# A nanobody on the helical face of an ACB domain

The target is an ACB domain-containing protein from Spiruromorpha, and the sequence shown may be one domain of it. The binder covers a surface built mostly from helices, edged by the loop at the start of the chain. Its middle is oily, rich in methionine and alanine, and acidic side chains and a few lysines surround it. A good partner therefore has to offer both greasy and charged or polar groups, each in the right place.

Every statement about binding here, structures and outcomes alike, comes from computational prediction, not from measurement.

Target sequence: MELTNDQKLMFYSLYKQAIMGKNTSPKPNFLNFVEKSKWEAWTKLSDMSSDEAKLKYVEAVKEMIEAMSKTLNVTEWLKNIDTELAQKLELINYD

Starting binder, a nanobody: DVQLQASGGGSVQAGGSLRLSCVASQNLDSLLSMGWYRQVPGSQRERVALIFNDIINYAGSVEGRFTISRDNAKNSIYLQMNNLKPEDSAVYYCRAYKIGSYWGQGTQVTVSS

The two are predicted to dock like this:
Amino acid sequence: MELTNDQKLMFYSLYKQAIMGKNTSPKPNFLNFVEKSKWEAWTKLSDMSSDEAKLKYVEAVKEMIEAMSKTLNVTEWLKNIDTELAQKLELINYD
Amino acid sequence: DVQLQASGGGSVQAGGSLRLSCVASQNLDSLLSMGWYRQVPGSQRERVALIFNDIINYAGSVEGRFTISRDNAKNSIYLQMNNLKPEDSAVYYCRAYKIGSYWGQGTQVTVSS
Repeated sequence: MELTNDQKLMFYSLYKQAIMGKNTSPKPNFLNFVEKSKWEAWTKLSDMSSDEAKLKYVEAVKEMIEAMSKTLNVTEWLKNIDTELAQKLELINYD
Repeated sequence: DVQLQASGGGSVQAGGSLRLSCVASQNLDSLLSMGWYRQVPGSQRERVALIFNDIINYAGSVEGRFTISRDNAKNSIYLQMNNLKPEDSAVYYCRAYKIGSYWGQGTQVTVSS
């Protein structure tokens, strides 16, 4: 199961907002299309609190679990969504 | 913000068919999931069908009779309802999920015996 780019950006944005809060970083160079898209997705969450971003992330995961409830290993699926996210979660667990 | 416009409801005799349509204000690839729900007075909305990318999930009471489908070019999903029964009578709602739920107006389906 592969998520669309927009779906991946949704999860990325909620993760960044949950961990770092509002995006205050400078907009990437216009030639860095991937980094620009990530920056824009995070920026759209505006003043959403870190706690709300965590809740919205969990809600989105629950939506996917409900759709796939009969056949999916959630941990393996999350690793396929965002390798960077999975790696950071593992580092948090050891730190 | 996602806006949804549902249509296609009506009255039909038992055994008949109806096709519901729902048009979204955004490209369907920007949504996490879409689906159809129904509600009879005095009850909570129940899920009828859910589509998440290539995954489709039906309520047991409609499996084999209803088919959900998607047309990305028209930003639309559909519910083909075959072999309708009086117990399928309800207000049907289109729903999209994108950082929360968005709902269309209900469309009435009435199945007479």

Residues are numbered sequentially along each chain. In the starting model, binder F52 and I55 (CDR2) lie on target M1 and M68, while L32 (CDR1) reaches M10, A60 and M64. Binder R95 (CDR3) forms a salt bridge with target E63, and R47 (framework) forms one with E66. This design is the first incumbent.

## Step 1: Y97V

Should Y97V be adopted, the target will, by prediction, be held equally tightly. Y97, in CDR3, hydrogen-bonds to target E59 and rests on E59, A60 and E63. Valine keeps only the contact with E63. Small gains by L32, L50 and F52 may offset the loss, though the contacts don't settle it. The incumbent keeps Y97.

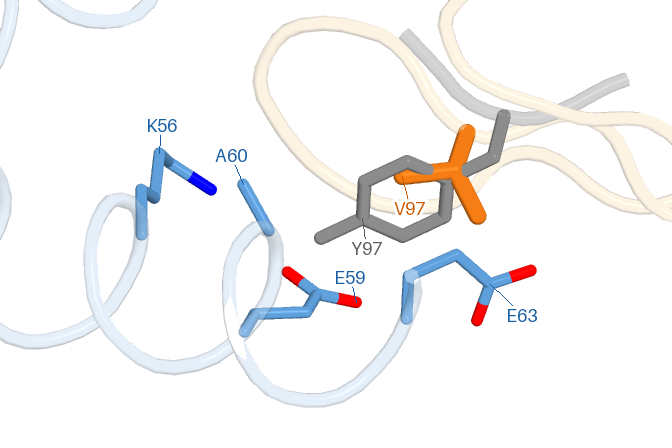
Y97V, with the old side chain in gray, the new one in orange, and target residues K56, E59, A60 and E63 in blue. These views use one predicted model apiece and draw its polar contacts as dashes; the text counts only contacts that most of the models share.

## Step 2: G100D

With G100D, the binder is expected to bind more tightly. Glycine 100, in CDR3, has no steady contact with the target; aspartate forms a salt bridge with target K56. Opposite charges meeting is the likely reason. Nearby, Y97 now hydrogen-bonds to the backbone of A60 and no longer rests on E59. G100D is carried forward, and the incumbent now has D100.

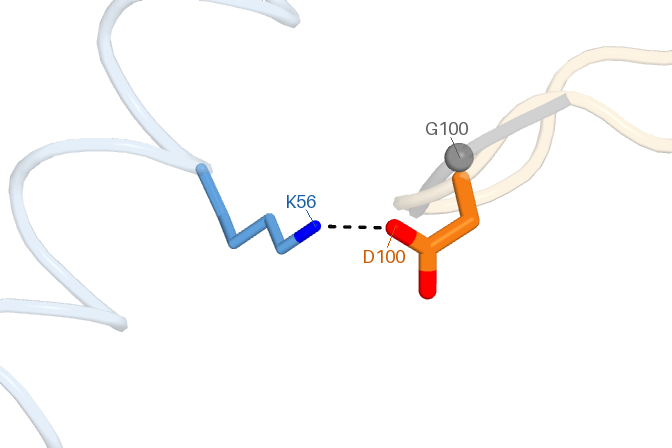
G100D, shown with target residue K56.

## Step 3: R95G

Summary line: R95G and predicted binding to the target. Direction: downward. In the incumbent, R95 in CDR3 pairs its positive charge with target E63. Glycine has no side chain to do this, which probably explains the drop. Binder R47 picks up a salt bridge with E63, but that does not appear to make up for the loss. R95 stays.

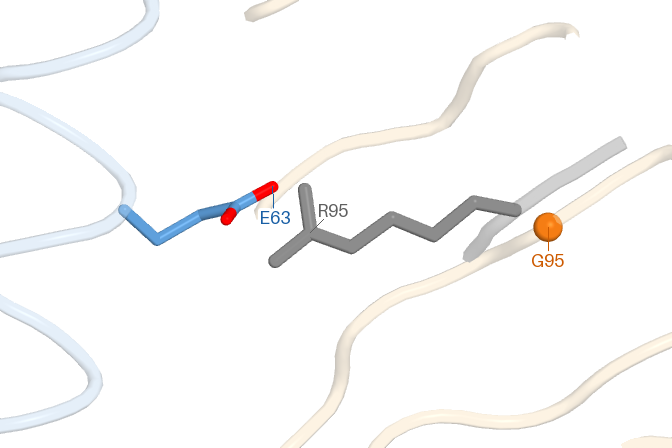
R95G, shown with target residue E63.

## Step 4: Y97N

For the Y97N variant, we'd expect binding to be far weaker than the incumbent's. Tyrosine 97 hydrogen-bonds to the backbone of target A60 and covers A60 and E63. Asparagine hydrogen-bonds to E63 but loses the contact with A60. A small polar side chain probably cannot replace the tyrosine's broad, partly greasy surface. Contacts made by D29, L32 and N53 also thin out. Y97 stays.

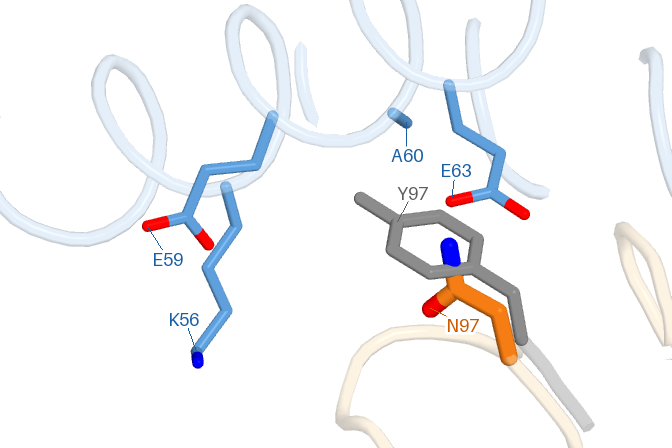
Y97N, shown with target residues K56, E59, A60 and E63.

## Step 5: D29Y

So here's the deal with the D29Y variant: it is predicted to bind the target about the same. Residue 29, in CDR1, meets target T4 through a backbone hydrogen bond, and that bond survives the mutation. Since the backbone does the work, the side chain plausibly matters little. The incumbent keeps D29.

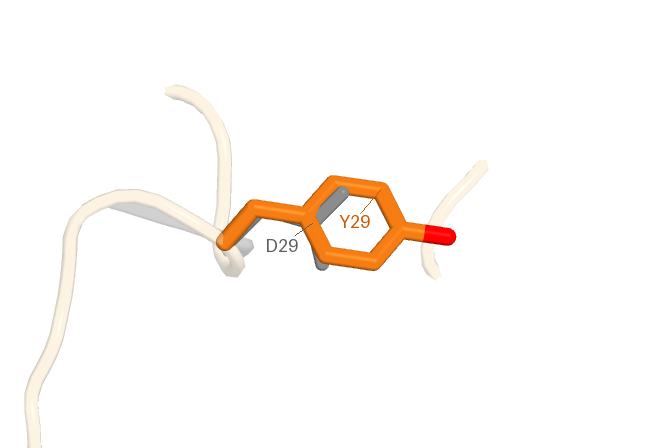
D29Y, where no target residue is close enough to be drawn.

## Step 6: I99V

The I99V change seems to hurt, according to the prediction. I99, in CDR3, touches target M10, L14 and K56. Valine still reaches M10 and K56 but loses L14. It is a slightly smaller side chain, so the likely cost is lost greasy contact. I99 stays.

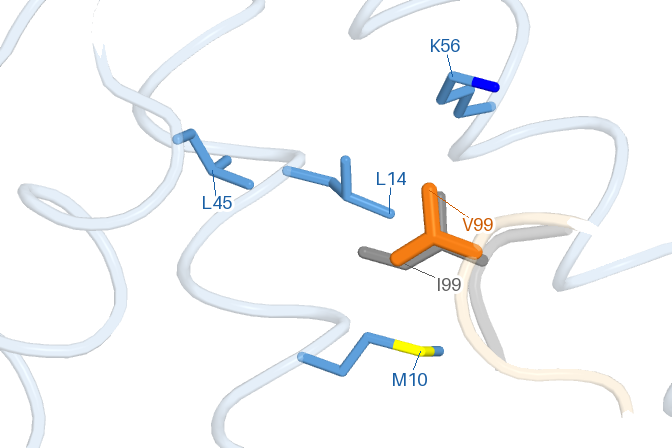
I99V, shown with target residues M10, L14, L45 and K56.

## Step 7: N53H

Should N53H be adopted, the model expects the target to be held more weakly. N53, in CDR2, uses its side chain to hydrogen-bond to the backbone of target E2 and to Q7, and it also touches M1. Histidine keeps the bond to Q7 and gains contact with L3, yet loses the bond to E2. That lost bond may outweigh the added contact. N53 stays.

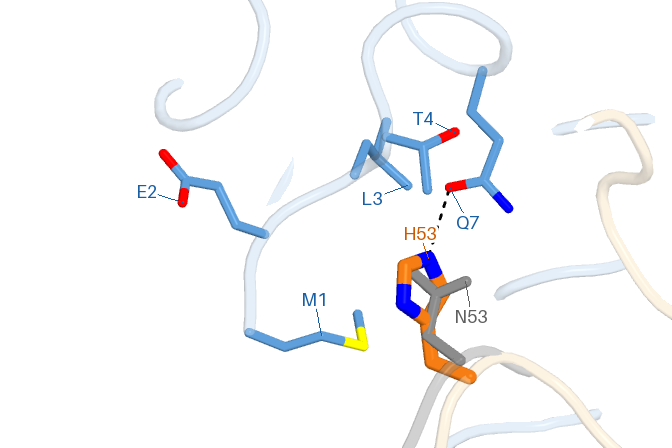
N53H, shown with target residues M1, E2, L3, T4 and Q7.

## Step 8: N53D

With N53D, the binder is expected to bind far less tightly. Both side-chain hydrogen bonds of N53, to the E2 backbone and to Q7, disappear, leaving aspartate with only slight contact with M1, E2 and T4. The new negative charge, close to acidic E2, is a plausible cause. Backbone hydrogen bonds from D29 and L31 go too, so the damage spreads through CDR1. N53 stays.

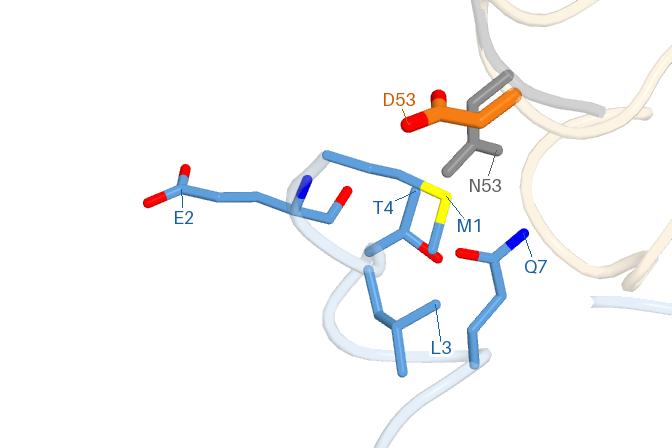
N53D, shown with target residues M1, E2, L3, T4 and Q7.

## Step 9: L32I

Summary line: L32I and predicted binding to the target. Direction: downward. L32, in CDR1, sits among target Q7, M10, F11, A60, E63 and M64. Isoleucine, equally greasy but branched differently, keeps only Q7 and M10. Shape, not polarity, is the likely problem. Neighboring D29 and L31 also lose their backbone hydrogen bonds. L32 stays.

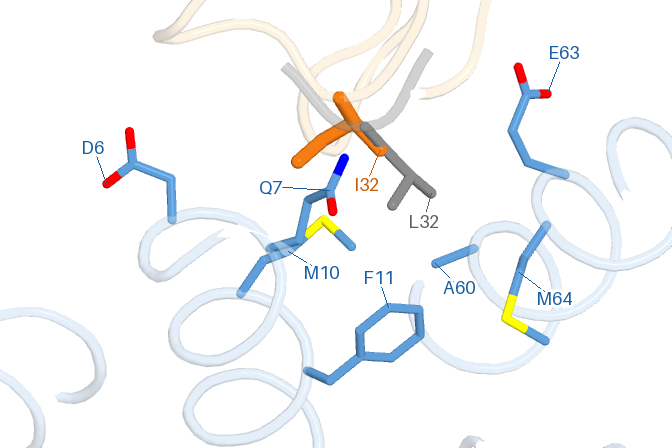
L32I, shown with target residues D6, Q7, M10, F11, A60, E63 and M64.

## Step 10: R95H

For the R95H variant, we'd expect binding to be weaker than the incumbent's. The salt bridge between R95 and target E63 is gone, and histidine makes only slight contact there. E63 pairs instead with K70 of the target itself. Histidine is shorter than arginine and often uncharged, which probably makes it a poor substitute. R95 stays.

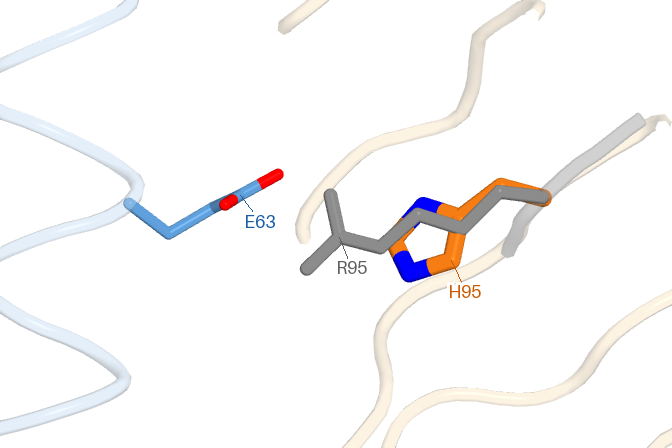
R95H, shown with target residue E63.

## Step 11: I56P

So here's the deal with the I56P variant: the prediction has it binding the target about the same. Residue 56, in CDR2, has no steady contact with the target either before or after the mutation. Next door, I55 loses its touch on target M68, apparently at little cost. The incumbent keeps I56.

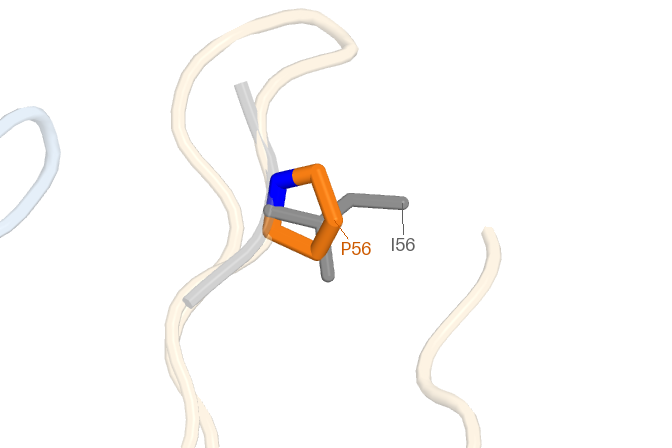
I56P, where no target residue is close enough to be drawn.

## Step 12: L31N

The L31N change seems to hurt in the model. Residue 31, in CDR1, holds target Q7 through a backbone hydrogen bond, which asparagine retains. The losses are at its neighbors: D29 drops its bond to T4, L32 its contact with M64, and N53 its contact with M1. Why this swap disturbs them is not clear from the contacts. L31 stays.

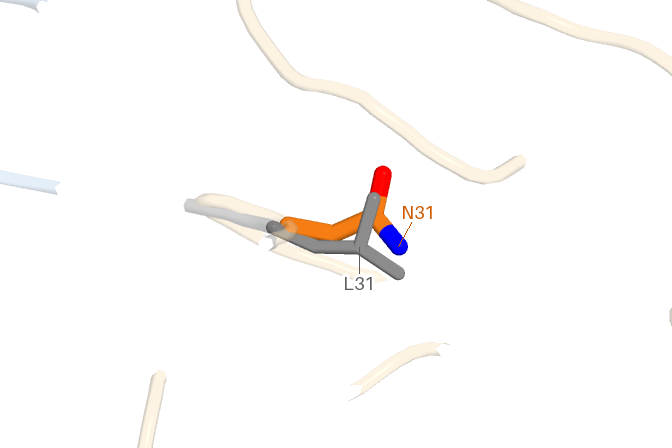
L31N, where no target residue is close enough to be drawn.

## Step 13: Y97S

Should Y97S be adopted, the target will, by prediction, be held far more weakly. Serine hydrogen-bonds to target E63 but gives up the tyrosine's bond to the A60 backbone and its contact with A60. As with asparagine, a small polar side chain probably leaves too much surface uncovered. L32 and S33 lose contacts as well. Y97 stays.

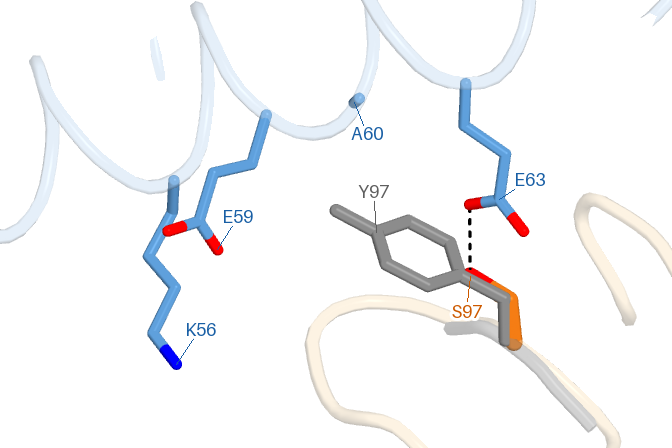
Y97S, shown with target residues K56, E59, A60 and E63.

## Step 14: F52L

With F52L, the binder is expected to bind more tightly. F52, in CDR2, lies on target M1, L3, M64 and A67. Leucine keeps M1, M64 and A67, and trades L3 for E63. I55 gains A67, while L32 loses M10 and N53 loses M1. The count of contacts does not explain the gain; perhaps a compact, flexible greasy side chain simply fits better than an aromatic ring. F52L is carried forward, and the incumbent now has both D100 and L52.

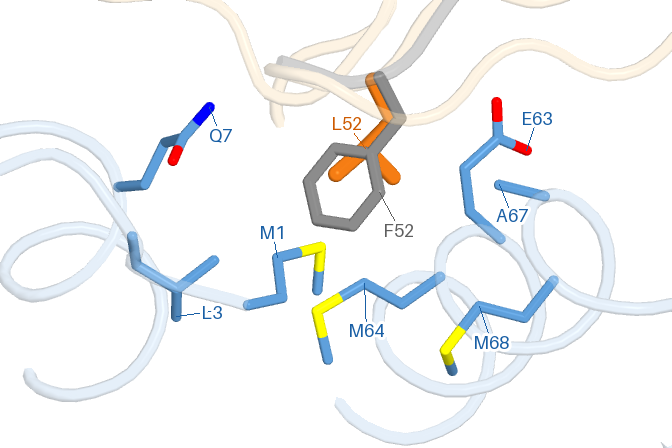
F52L, shown with target residues M1, L3, Q7, E63, M64, A67 and M68.

## Step 15: L52G

Summary line: L52G and predicted binding to the target. Direction: downward, and by a large margin. L52 covers target M1, E63, M64 and A67; glycine scarcely meets A67. Removing the whole greasy side chain probably leaves a hole in the oily center. N57 also loses its contacts with A67. L52 stays.

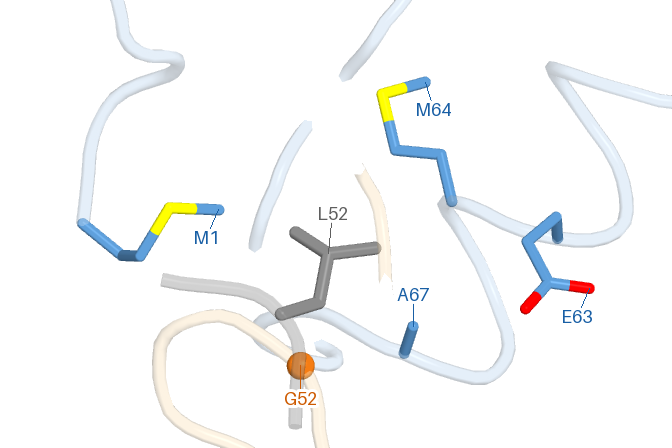
L52G, shown with target residues M1, E63, M64 and A67.

## Step 16: Y97G

For the Y97G variant, we'd expect binding to be far weaker than the incumbent's. The tyrosine's hydrogen bond to the A60 backbone and its cover over A60 and E63 have no replacement in glycine, and the prediction settles on no reliable placement of the binder. Losing the side chain altogether is the likely reason. Y97 stays.

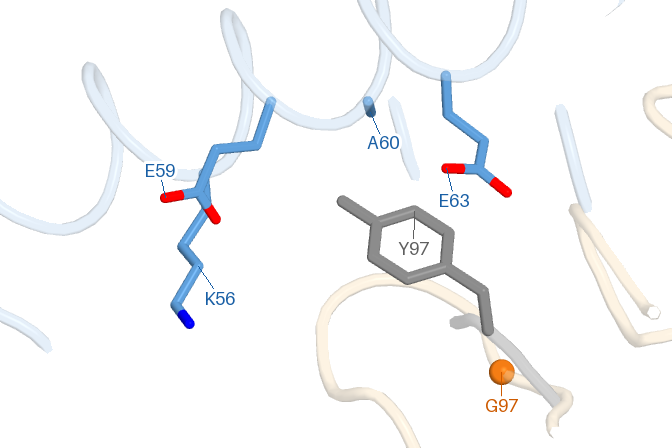
Y97G, laid onto the earlier design's pose, with target residues K56, E59, A60 and E63.

## Step 17: Y97P

So here's the deal with the Y97P variant: it is predicted to bind the target far worse. Again the model cannot place the binder with confidence, so there are no new contacts to read. Proline lacks the tyrosine's hydrogen-bonding group and stiffens the backbone, and either could be to blame. Y97 stays.

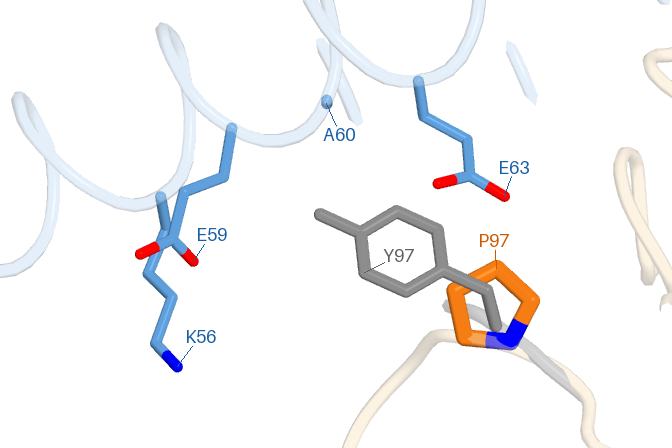
Y97P, laid onto the earlier design's pose, with target residues K56, E59, A60 and E63.

## Step 18: I55Y

The I55Y change seems to do nothing to predicted binding. I55, in CDR2, touches target M1, A67 and M68, and tyrosine touches the same three. Both side chains are probably large and greasy enough for this spot. L32 regains M10, while N57 loses a hydrogen bond to the A67 backbone. The incumbent keeps I55.

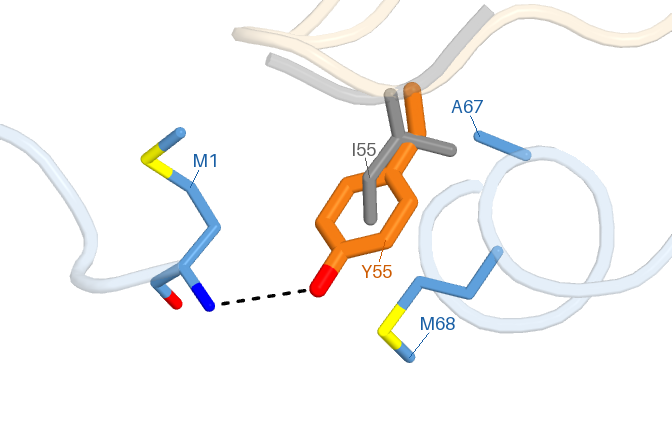
I55Y, shown with target residues M1, A67 and M68.

## Step 19: N57M

Should N57M be adopted, the target is expected to be held more weakly. The N57 side chain, in CDR2, hydrogen-bonds to the backbone of target E66 and A67. Methionine touches both residues but makes neither bond. Greasy contact probably does not repay the lost polar ones. N57 stays.

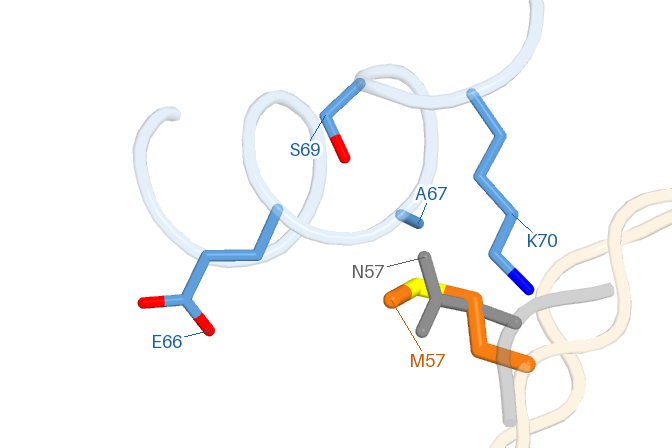
N57M, shown with target residues E66, A67, S69 and K70.

## The best design

The overall best is the incumbent after F52L: the starting nanobody with G100D/F52L. It is predicted to bind far better than the start, and its modelled interface is confident.

Final binder: DVQLQASGGGSVQAGGSLRLSCVASQNLDSLLSMGWYRQVPGSQRERVALILNDIINYAGSVEGRFTISRDNAKNSIYLQMNNLKPEDSAVYYCRAYKIDSYWGQGTQVTVSS

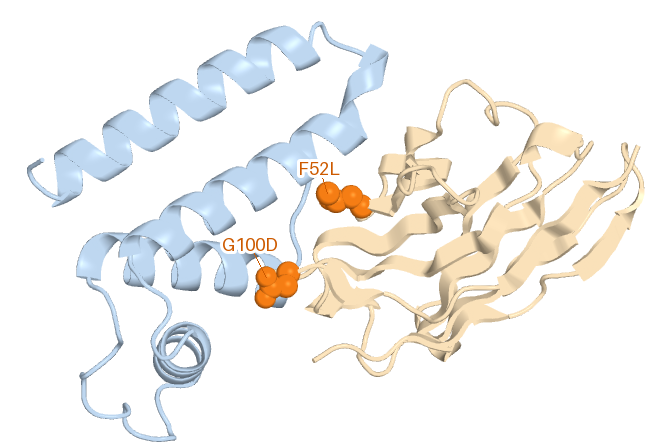
The whole final complex, with the target in pale blue, the binder in pale orange, and the side chains that differ from the start as orange spheres.

## What this target wants from a binder

The predictions favor a greasy center with well-placed polar and charged contacts around it. At position 52, leucine beats phenylalanine, and glycine is far worse. Position 32 wants leucine, since even isoleucine costs binding, and position 99 prefers isoleucine to the smaller valine. Position 55 accepts isoleucine or tyrosine.

Position 97 favors tyrosine. Asparagine, serine, glycine and proline all fall far behind; valine matches it, but was tried only before D100 was in place. A hydrogen bond to E63 alone does not rescue a small side chain here.

Charge should answer charge: arginine at 95 facing E63, and aspartate at 100 facing K56. Neither glycine nor histidine replaces that arginine. Asparagine suits both 53 and 57, where its side chain reaches target backbone; an acid at 53 looks especially harmful.

Leucine at 31 is worth keeping, though the reason is unclear. Positions 29 and 56 each tolerate the one mutation tried, so they look like freer ground. What to avoid, then, is trimming the greasy center, removing R95's charge, or swapping out the asparagines that hold the target's backbone.